User: Which surface of the target, a DUF2634 domain-containing protein from Bacillales, does this nanobody cover?

Target: MKTLKIENGDFVFDEKGELAMVEGDEEIAQGVEMSLSIRKDEFELDEYIGLDRTNVENKQAKEEEIIEDILEALQVMTDQNLIEGADNIEISKEGRMATVSMDIIKTDGTDIKMEGVDISGSQ

Starting nanobody: QVQLQESGGGLVQAGGSLRLSCAASGNILSDNGVGWYRQAPGKEREFVASITPDDNTYYADSVKGRFTISRDNAKNTVYLQMNSLKPEDTAVYYCAVLLPPPGFPRPSRRYWGQGTQVTVSS

The predicted pose of the binder on its target:
């Protein structure tokens, strides 16, 4: 399966001037990044899409609470049978920046390693 | 608490066969995805084989045609039949089941067994 490549919220064009595409592991990784980049409840028609950033933005929140929010954001992809789940979830916070590293579990049981995915609320 | 136990490992000559078993308390192996992974000394854990709830199977290229994963739902057990074993197959073999964490219906995480040693001699 292929889908359009997205960078900084925009479609990307290849060297021939055609819309760039991603497929396979790259398509899944893009989907995960997009799922975590959307603020939860931002879309009128589907309140399940996106990451609730309440705990990421709260200095007193426990890491496990942030992990739970990340897992919930990925539920849409699990419901669509795009992934089975995620584990080895590690949160890194530095100032106002927050990132996550994790293993995405594919439907065949193999992993995609994702490192340094931005989950900050910074705009 | 999820508890998985691997068995059937041991020492075998190259070209031989072993059958690994993964057993669990409860009925978790019959309705969930299950995988076998292995870890050789000094290496990262790697995928070997998996079986989905619908009994679709997947294999790493290095074992395809030699290993077979199967499930016996009546015994709540998953097996890994390993044929034509090579010294490169020497590792600790782990089974893992995909289960939702407590309080989360989805997505799943992997819950691991203790491992069983397989040693293939020349």
């Amino acid at each position: 399966m292929k889908t359009l490549k997205i960078e900084n919220g925009d479609f990307v064009f290849d060297e021939k001037g055609e819309l760039a595409m991603v497929e396979g592991d790259e398509e899944i990784a893009q989907g995960v990044e997009m799922s975590l980049s959307i603020r939860k409840d931002e879309f009128e028609l589907d309140e399940y899409i996106g990451l609730d950033r309440t705990n990421v933005e709260n200095k007193q929140a426990k890491e496990e609470e942030i992990i739970e929010d990340i897992l919930e954001a990925l539920q849409v992809m699990t419901d669509q049978n795009l992934i089975e789940g995620a584990d080895n979830i590690e949160i890194s916070k530095e100032g106002r920046m927050a990132t996550v590293s994790m293993d995405i579990i594919k439907t065949d049981g193999t992993d995609i390693k994702m490192e340094g995915v931005d989950i900050s609320g910074s705009q | 608490q999820v508890q998985l136990q691997e068995s059937g490992g041991g020492l075998v000559q190259a070209g031989g066969s072993l059958r690994l078993s993964c057993a669990a308390s409860g009925n978790i192996l019959s309705d969930n995805g299950v995988g076998w992974y292995r870890q050789a000394p000094g290496k990262e854990r790697e995928f070997v084989a998996s079986i989905t709830p619908d009994d679709n199977t997947y294999y790493a290229d290095s074992v395809k045609g030699r290993f077979t994963i199967s499930r016996d739902n009546a015994k709540n057990t998953v097996y890994l039949q390993m044929n034509s074993l090579k010294p490169e197959d020497t590792a600790v073999y782990y089974c893992a089941v995909l289960l939702p964490p407590p309080g989360f219906p989805r997505p799943s995480r992997r819950y691991w067994g203790q491992g069983t040693q397989v040693t293939v001699s020349s």

Reply: Its CDR3 loop covers a target helix around Leu71 and the strands bearing Glu84 to Asp87 and Ile105. Its framework and CDR2 meet the target's turn around Asp108 and Gly109. Numbering runs sequentially along each chain, without an antibody scheme. All structures and binding effects here are computed, so experiments might show otherwise.

User: Does F104M+P105E bind more tightly or more loosely than the start?

Reply: In CDR3, Phe104 rests on target Glu68 and Leu71, while Pro105 grazes target Gln75. The variant is predicted to bind more tightly and becomes the parent, the design that further changes build on. Met104 keeps both contacts, and Glu105 has no lasting partner. Binder Pro101 and Pro107 gain target Leu71 and Gln75 respectively, while binder Arg106 loses its salt bridge to target Asp79. The loop may settle better against the helix, though neither change can be credited alone.

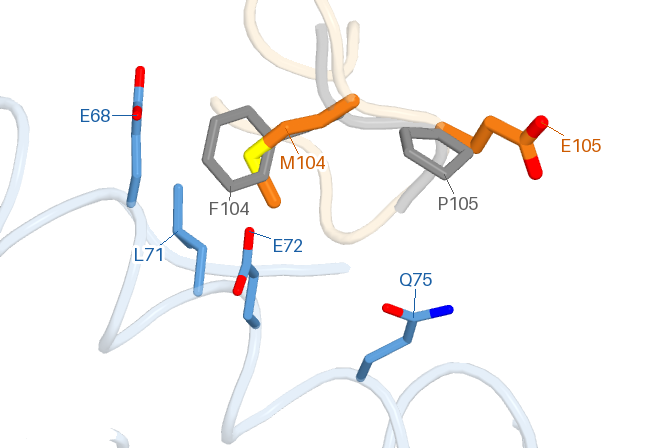
F104M+P105E, with old side chains gray, new ones orange, and target Glu68, Leu71, Glu72 and Gln75 blue. Dashes in these pictures mark polar contacts in a single prediction; the discussion ignores those that don't recur across predictions.

User: Is S108I+R110Q favourable for binding?

Reply: CDR3's Ser108 makes backbone hydrogen bonds with target Glu84 and Ala86. Binder Arg110 lies against target Ile105 and forms salt bridges with Asp87 and Asp111. The prediction is strongly unfavourable. No reliable pose emerges, but losing the positive charge beside those aspartates is a plausible cause.

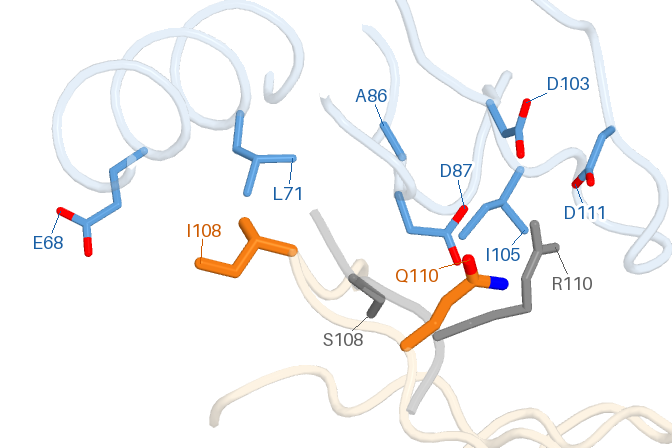
S108I+R110Q overlaid on the parent's pose, near target Ala86, Asp87 and Asp111.

User: Stronger or weaker with Y58W?

Reply: Tyr58, in CDR2, leans on target Asp108. Predicted binding is much weaker. Tryptophan still meets that aspartate, and binder Met104 adds target Glu72, so the contacts don't explain the drop.

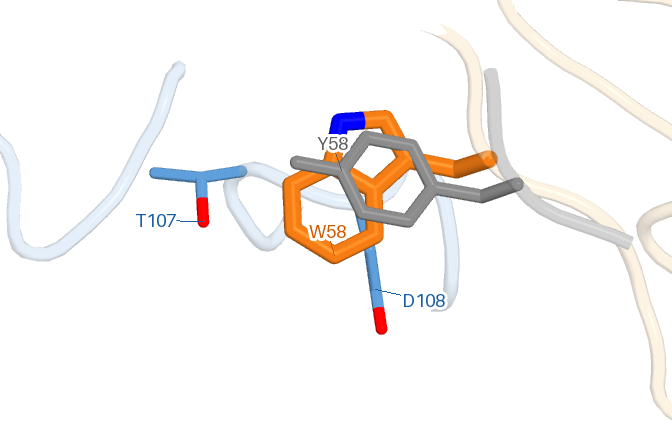
Y58W beside target Thr107 and Asp108.

User: Does R109S tighten or loosen binding?

Reply: CDR3's Arg109 forms a salt bridge with target Glu64 and touches Leu71. Modelled binding is far looser, with no dependable pose. Serine probably lacks the charge and reach to replace it.

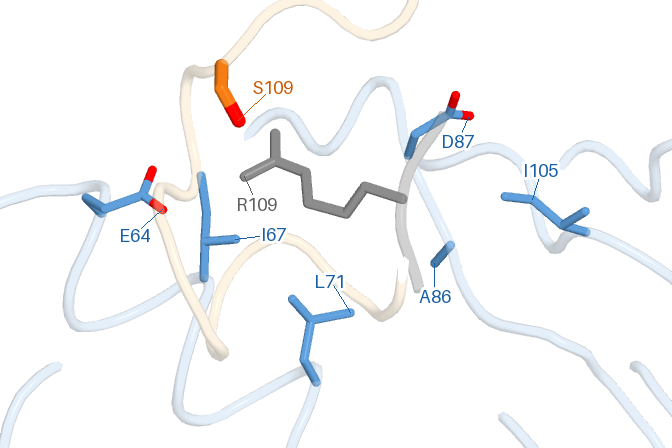
R109S overlaid on the parent's pose, near target Glu64 and Leu71.

User: Does P107I+S108A favour binding?

Reply: Binder Pro107 sits among target Leu71, Leu74, Gln75 and Thr78, next to the backbone pairing made by binder Ser108. The pair is predicted to be favourable, and this variant becomes the parent. Ile107 keeps those contacts and adds target Gly85, perhaps filling the largely nonpolar site better. Ala108 preserves the pairing, which needs no hydroxyl. Their contributions aren't separated. Binder Pro101 and Arg109 lose their helix contacts, so the bridge to target Glu64 seems dispensable here.

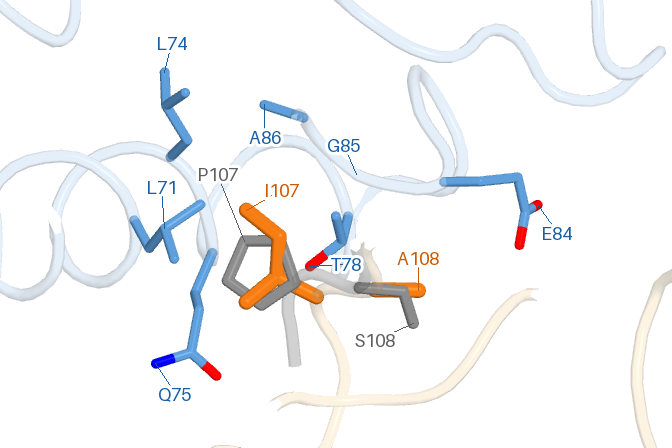
P107I+S108A among target Leu71, Leu74, Thr78 and Gly85.

User: Which word fits T52S+I107A, stronger or weaker?

Reply: CDR2's Thr52 only brushes target Thr107, whereas binder Ile107 spans the site between helix and strand. Weaker, by a large predicted margin. Ser52 has no stable contact, and Ala107 retains only target Leu71. Binder Arg109 regains its salt bridge, but Arg110 loses its backbone hydrogen bond to target Asp87. An underfilled site is the likely problem, although T52S may contribute.

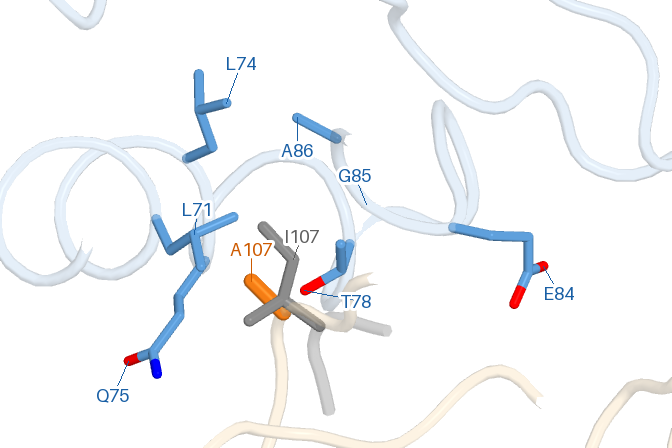
I107A among target Leu71, Leu74, Gln75 and Thr78.

User: Is Y58L+R106A tighter or looser than the parent?

Reply: Binder Tyr58 contacts target Asp108. CDR3's Arg106 hydrogen-bonds to the backbone of target Thr78 and, in this parent, pairs with Asp79. Binding is expected to be far looser, and the variant cannot be placed with confidence. Losing the ring, the charge or both could be responsible.

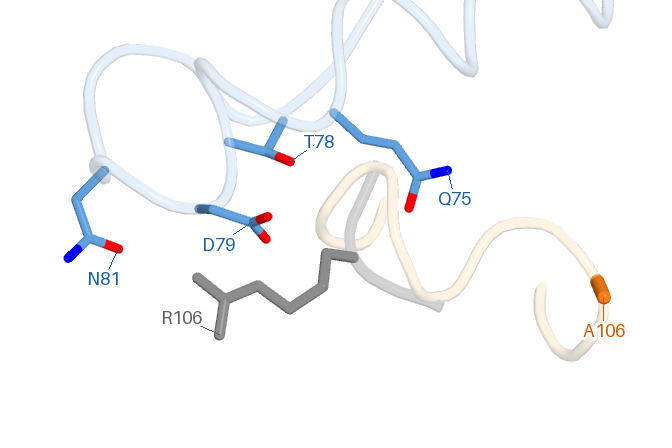
R106A overlaid on the parent's pose, near target Thr78 and Asp79.

User: Is Y58S+R110G a favourable pair?

Reply: Binder Tyr58 rests on target Asp108, and binder Arg110 now bridges target Asp87, Asp103 and Asp111. It is computed to be highly unfavourable, without a trustworthy pose. Removing large side chains probably weakens both patches, though their shares are unclear.

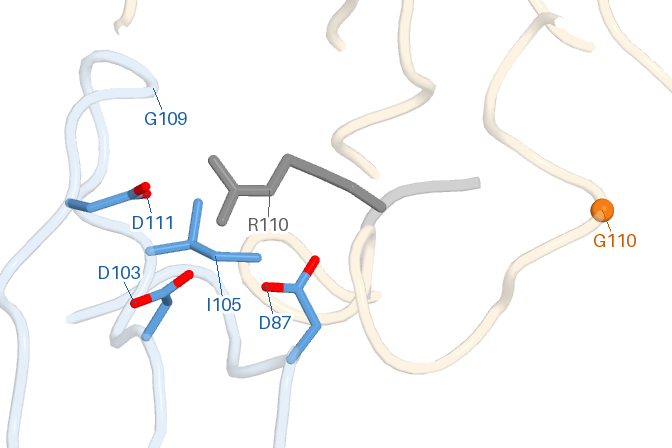
R110G overlaid on the parent's pose, near target Asp87, Asp103 and Asp111.

User: Is binding stronger or weaker with I107L?

Reply: Binder Ile107 touches target Leu71, Leu74, Gln75, Thr78 and Gly85. Much weaker, in the prediction. Leucine keeps Leu71 and Gly85 and makes a backbone hydrogen bond to Gln75, but loses the other packing. The two side chains are the same size and branch at different carbons, so shape appears to matter here.

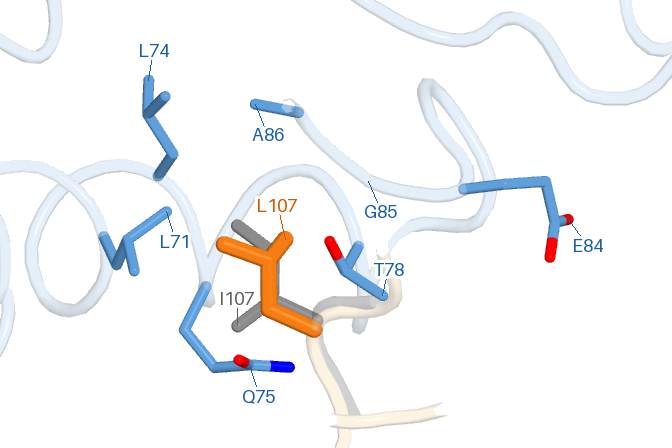
I107L among target Leu71, Leu74, Gln75 and Gly85.

User: Does I107H hold the target more tightly or more loosely?

Reply: It replaces the same isoleucine between the target's helix and strand. The modelled hold is far looser. Histidine touches target Leu71 and Gly85 and hydrogen-bonds to Thr78 and the Ala86 backbone. Those bonds apparently cannot repay the lost packing and the cost of burying a polar ring.

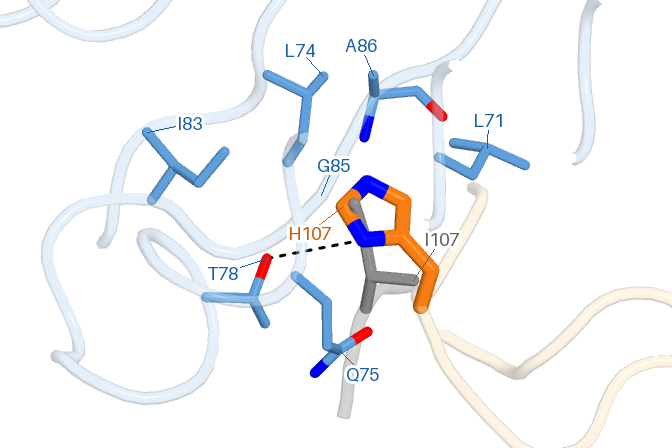
I107H beside target Leu71, Thr78, Gly85 and Ala86.

User: Would S50T+Y58W be favourable?

Reply: In CDR2, Ser50 hydrogen-bonds to the backbone of target Asp108, the residue that binder Tyr58 lies against. No, the prediction is unfavourable. Both new side chains merely skim the turn. Framework Tyr37 and Phe47 lose target Gly109, and binder Leu98 loses target Glu84. The extra bulk may push the turn away.

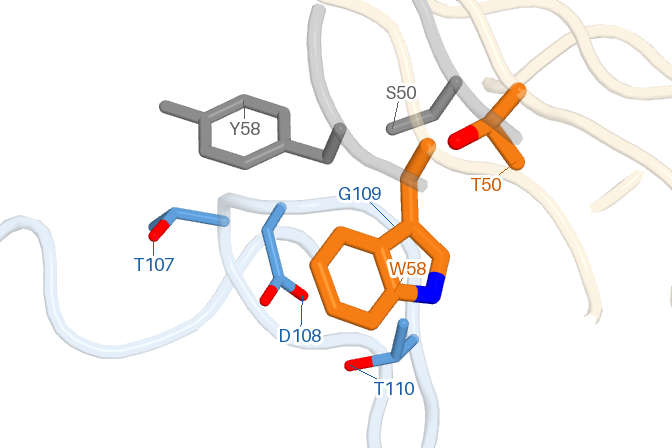
S50T+Y58W beside target Asp108, Gly109 and Thr110.

User: Stronger or weaker for R110G alone?

Reply: Besides its salt bridges, binder Arg110 covers target Ile105 and makes a backbone hydrogen bond to Asp87. Predicted binding is far weaker, with no convincing pose. This change is thus damaging by itself, probably because glycine removes charge and packing while making the loop more flexible.

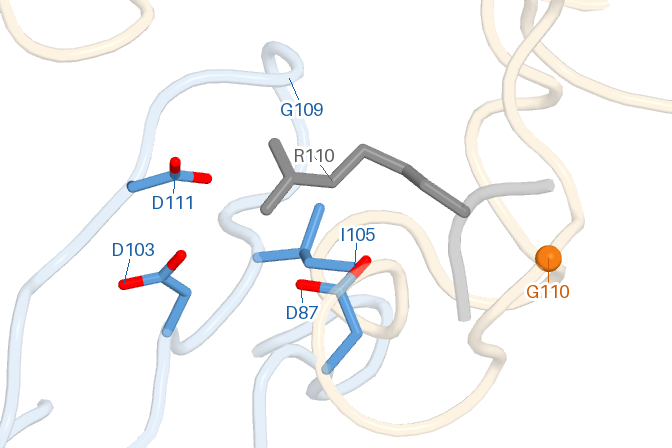
R110G overlaid on the parent's pose, near target Asp87, Ile105 and Asp111.

User: Does L98F bind more tightly or more loosely?

Reply: Leu98, early in CDR3, contacts target Glu84 and Ile105. More tightly, by the prediction, making this the new parent. Phe98 keeps Glu84 and trades Ile105 for target Gly109, while binder Ala108 now also nestles against Glu84. The broader ring may span the gap between strand and turn better.

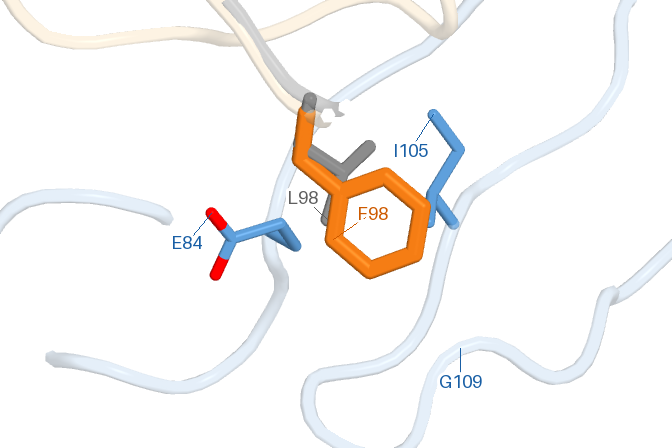
L98F beside target Glu84, Ile105 and Gly109.

User: Is M104F a favourable change?

Reply: Binder Met104 lies on target Glu68 and Leu71. The computed effect is about neutral, so methionine stays. Phenylalanine also reaches target Glu72 and Gln75, without evident benefit. This hints that P105E mattered in the earlier pair, although the loop has since changed.

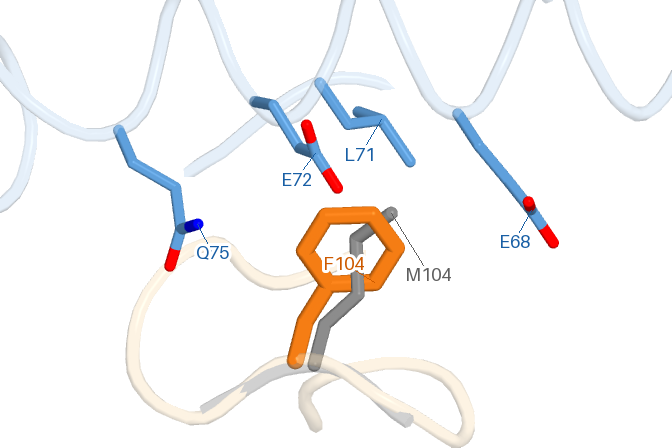
M104F beside target Glu68, Leu71, Glu72 and Gln75.

User: Does Y58S+R109Y come out stronger or weaker?

Reply: Binder Tyr58 still meets target Asp108, while binder Arg109 only grazes target Ala86, Asp87 and Ile105. Binding is predicted to be much weaker. Tyr109 settles against target Leu71, Ala86 and Asp87, but Ser58 hardly reaches the turn, and the nanobody shifts. Lost support from CDR2 may outweigh the new packing, or Tyr109 may itself displace the binder.

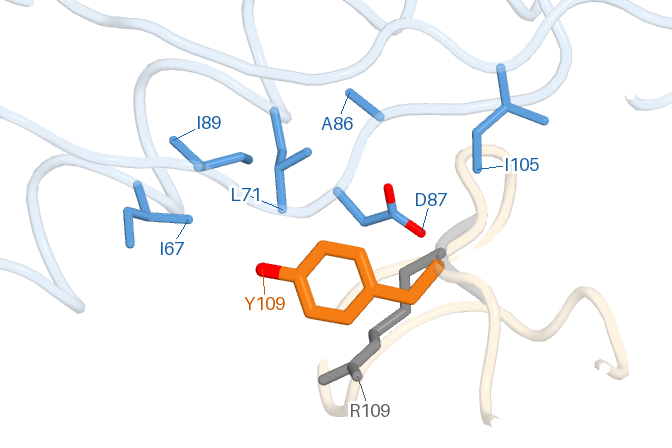
R109Y beside target Leu71, Ala86 and Asp87.

User: Which design is best overall?

Reply: The one carrying L98F+F104M+P105E+P107I+S108A. It is predicted to bind far better than the start, with moderate confidence in its interface.

Final nanobody: QVQLQESGGGLVQAGGSLRLSCAASGNILSDNGVGWYRQAPGKEREFVASITPDDNTYYADSVKGRFTISRDNAKNTVYLQMNSLKPEDTAVYYCAVFLPPPGMERIARRYWGQGTQVTVSS

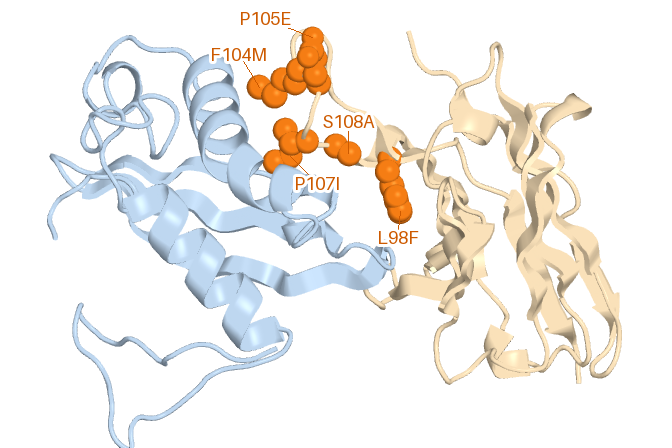
The final complex, with the target pale blue, the binder pale orange and the changed side chains as orange spheres.

User: What does this target want from a binder?

Reply: The predictions favour a CDR3 that combines close nonpolar fit with positive charge. Binder Ile107 fits between helix and strand, Arg110 meets target Asp87, Asp103 and Asp111, and binder Arg106 faces target Asp79. The binder's backbone at 108 pairs with the target strand, with either alanine or serine there. Phenylalanine is preferred to leucine at binder position 98, while 104 accepts methionine or phenylalanine. Binder Tyr37, Phe47, Ser50 and Tyr58 hold the target's turn through hydrogen bonds and aromatic packing.

The predictions argue against removing binder Arg110, putting leucine, histidine or probably alanine at 107, and shortening Arg109 to serine. Every variant replacing binder Tyr58 also fares worse, although only tryptophan appears as a lone change. Extra contacts by themselves are no guarantee of better predicted binding.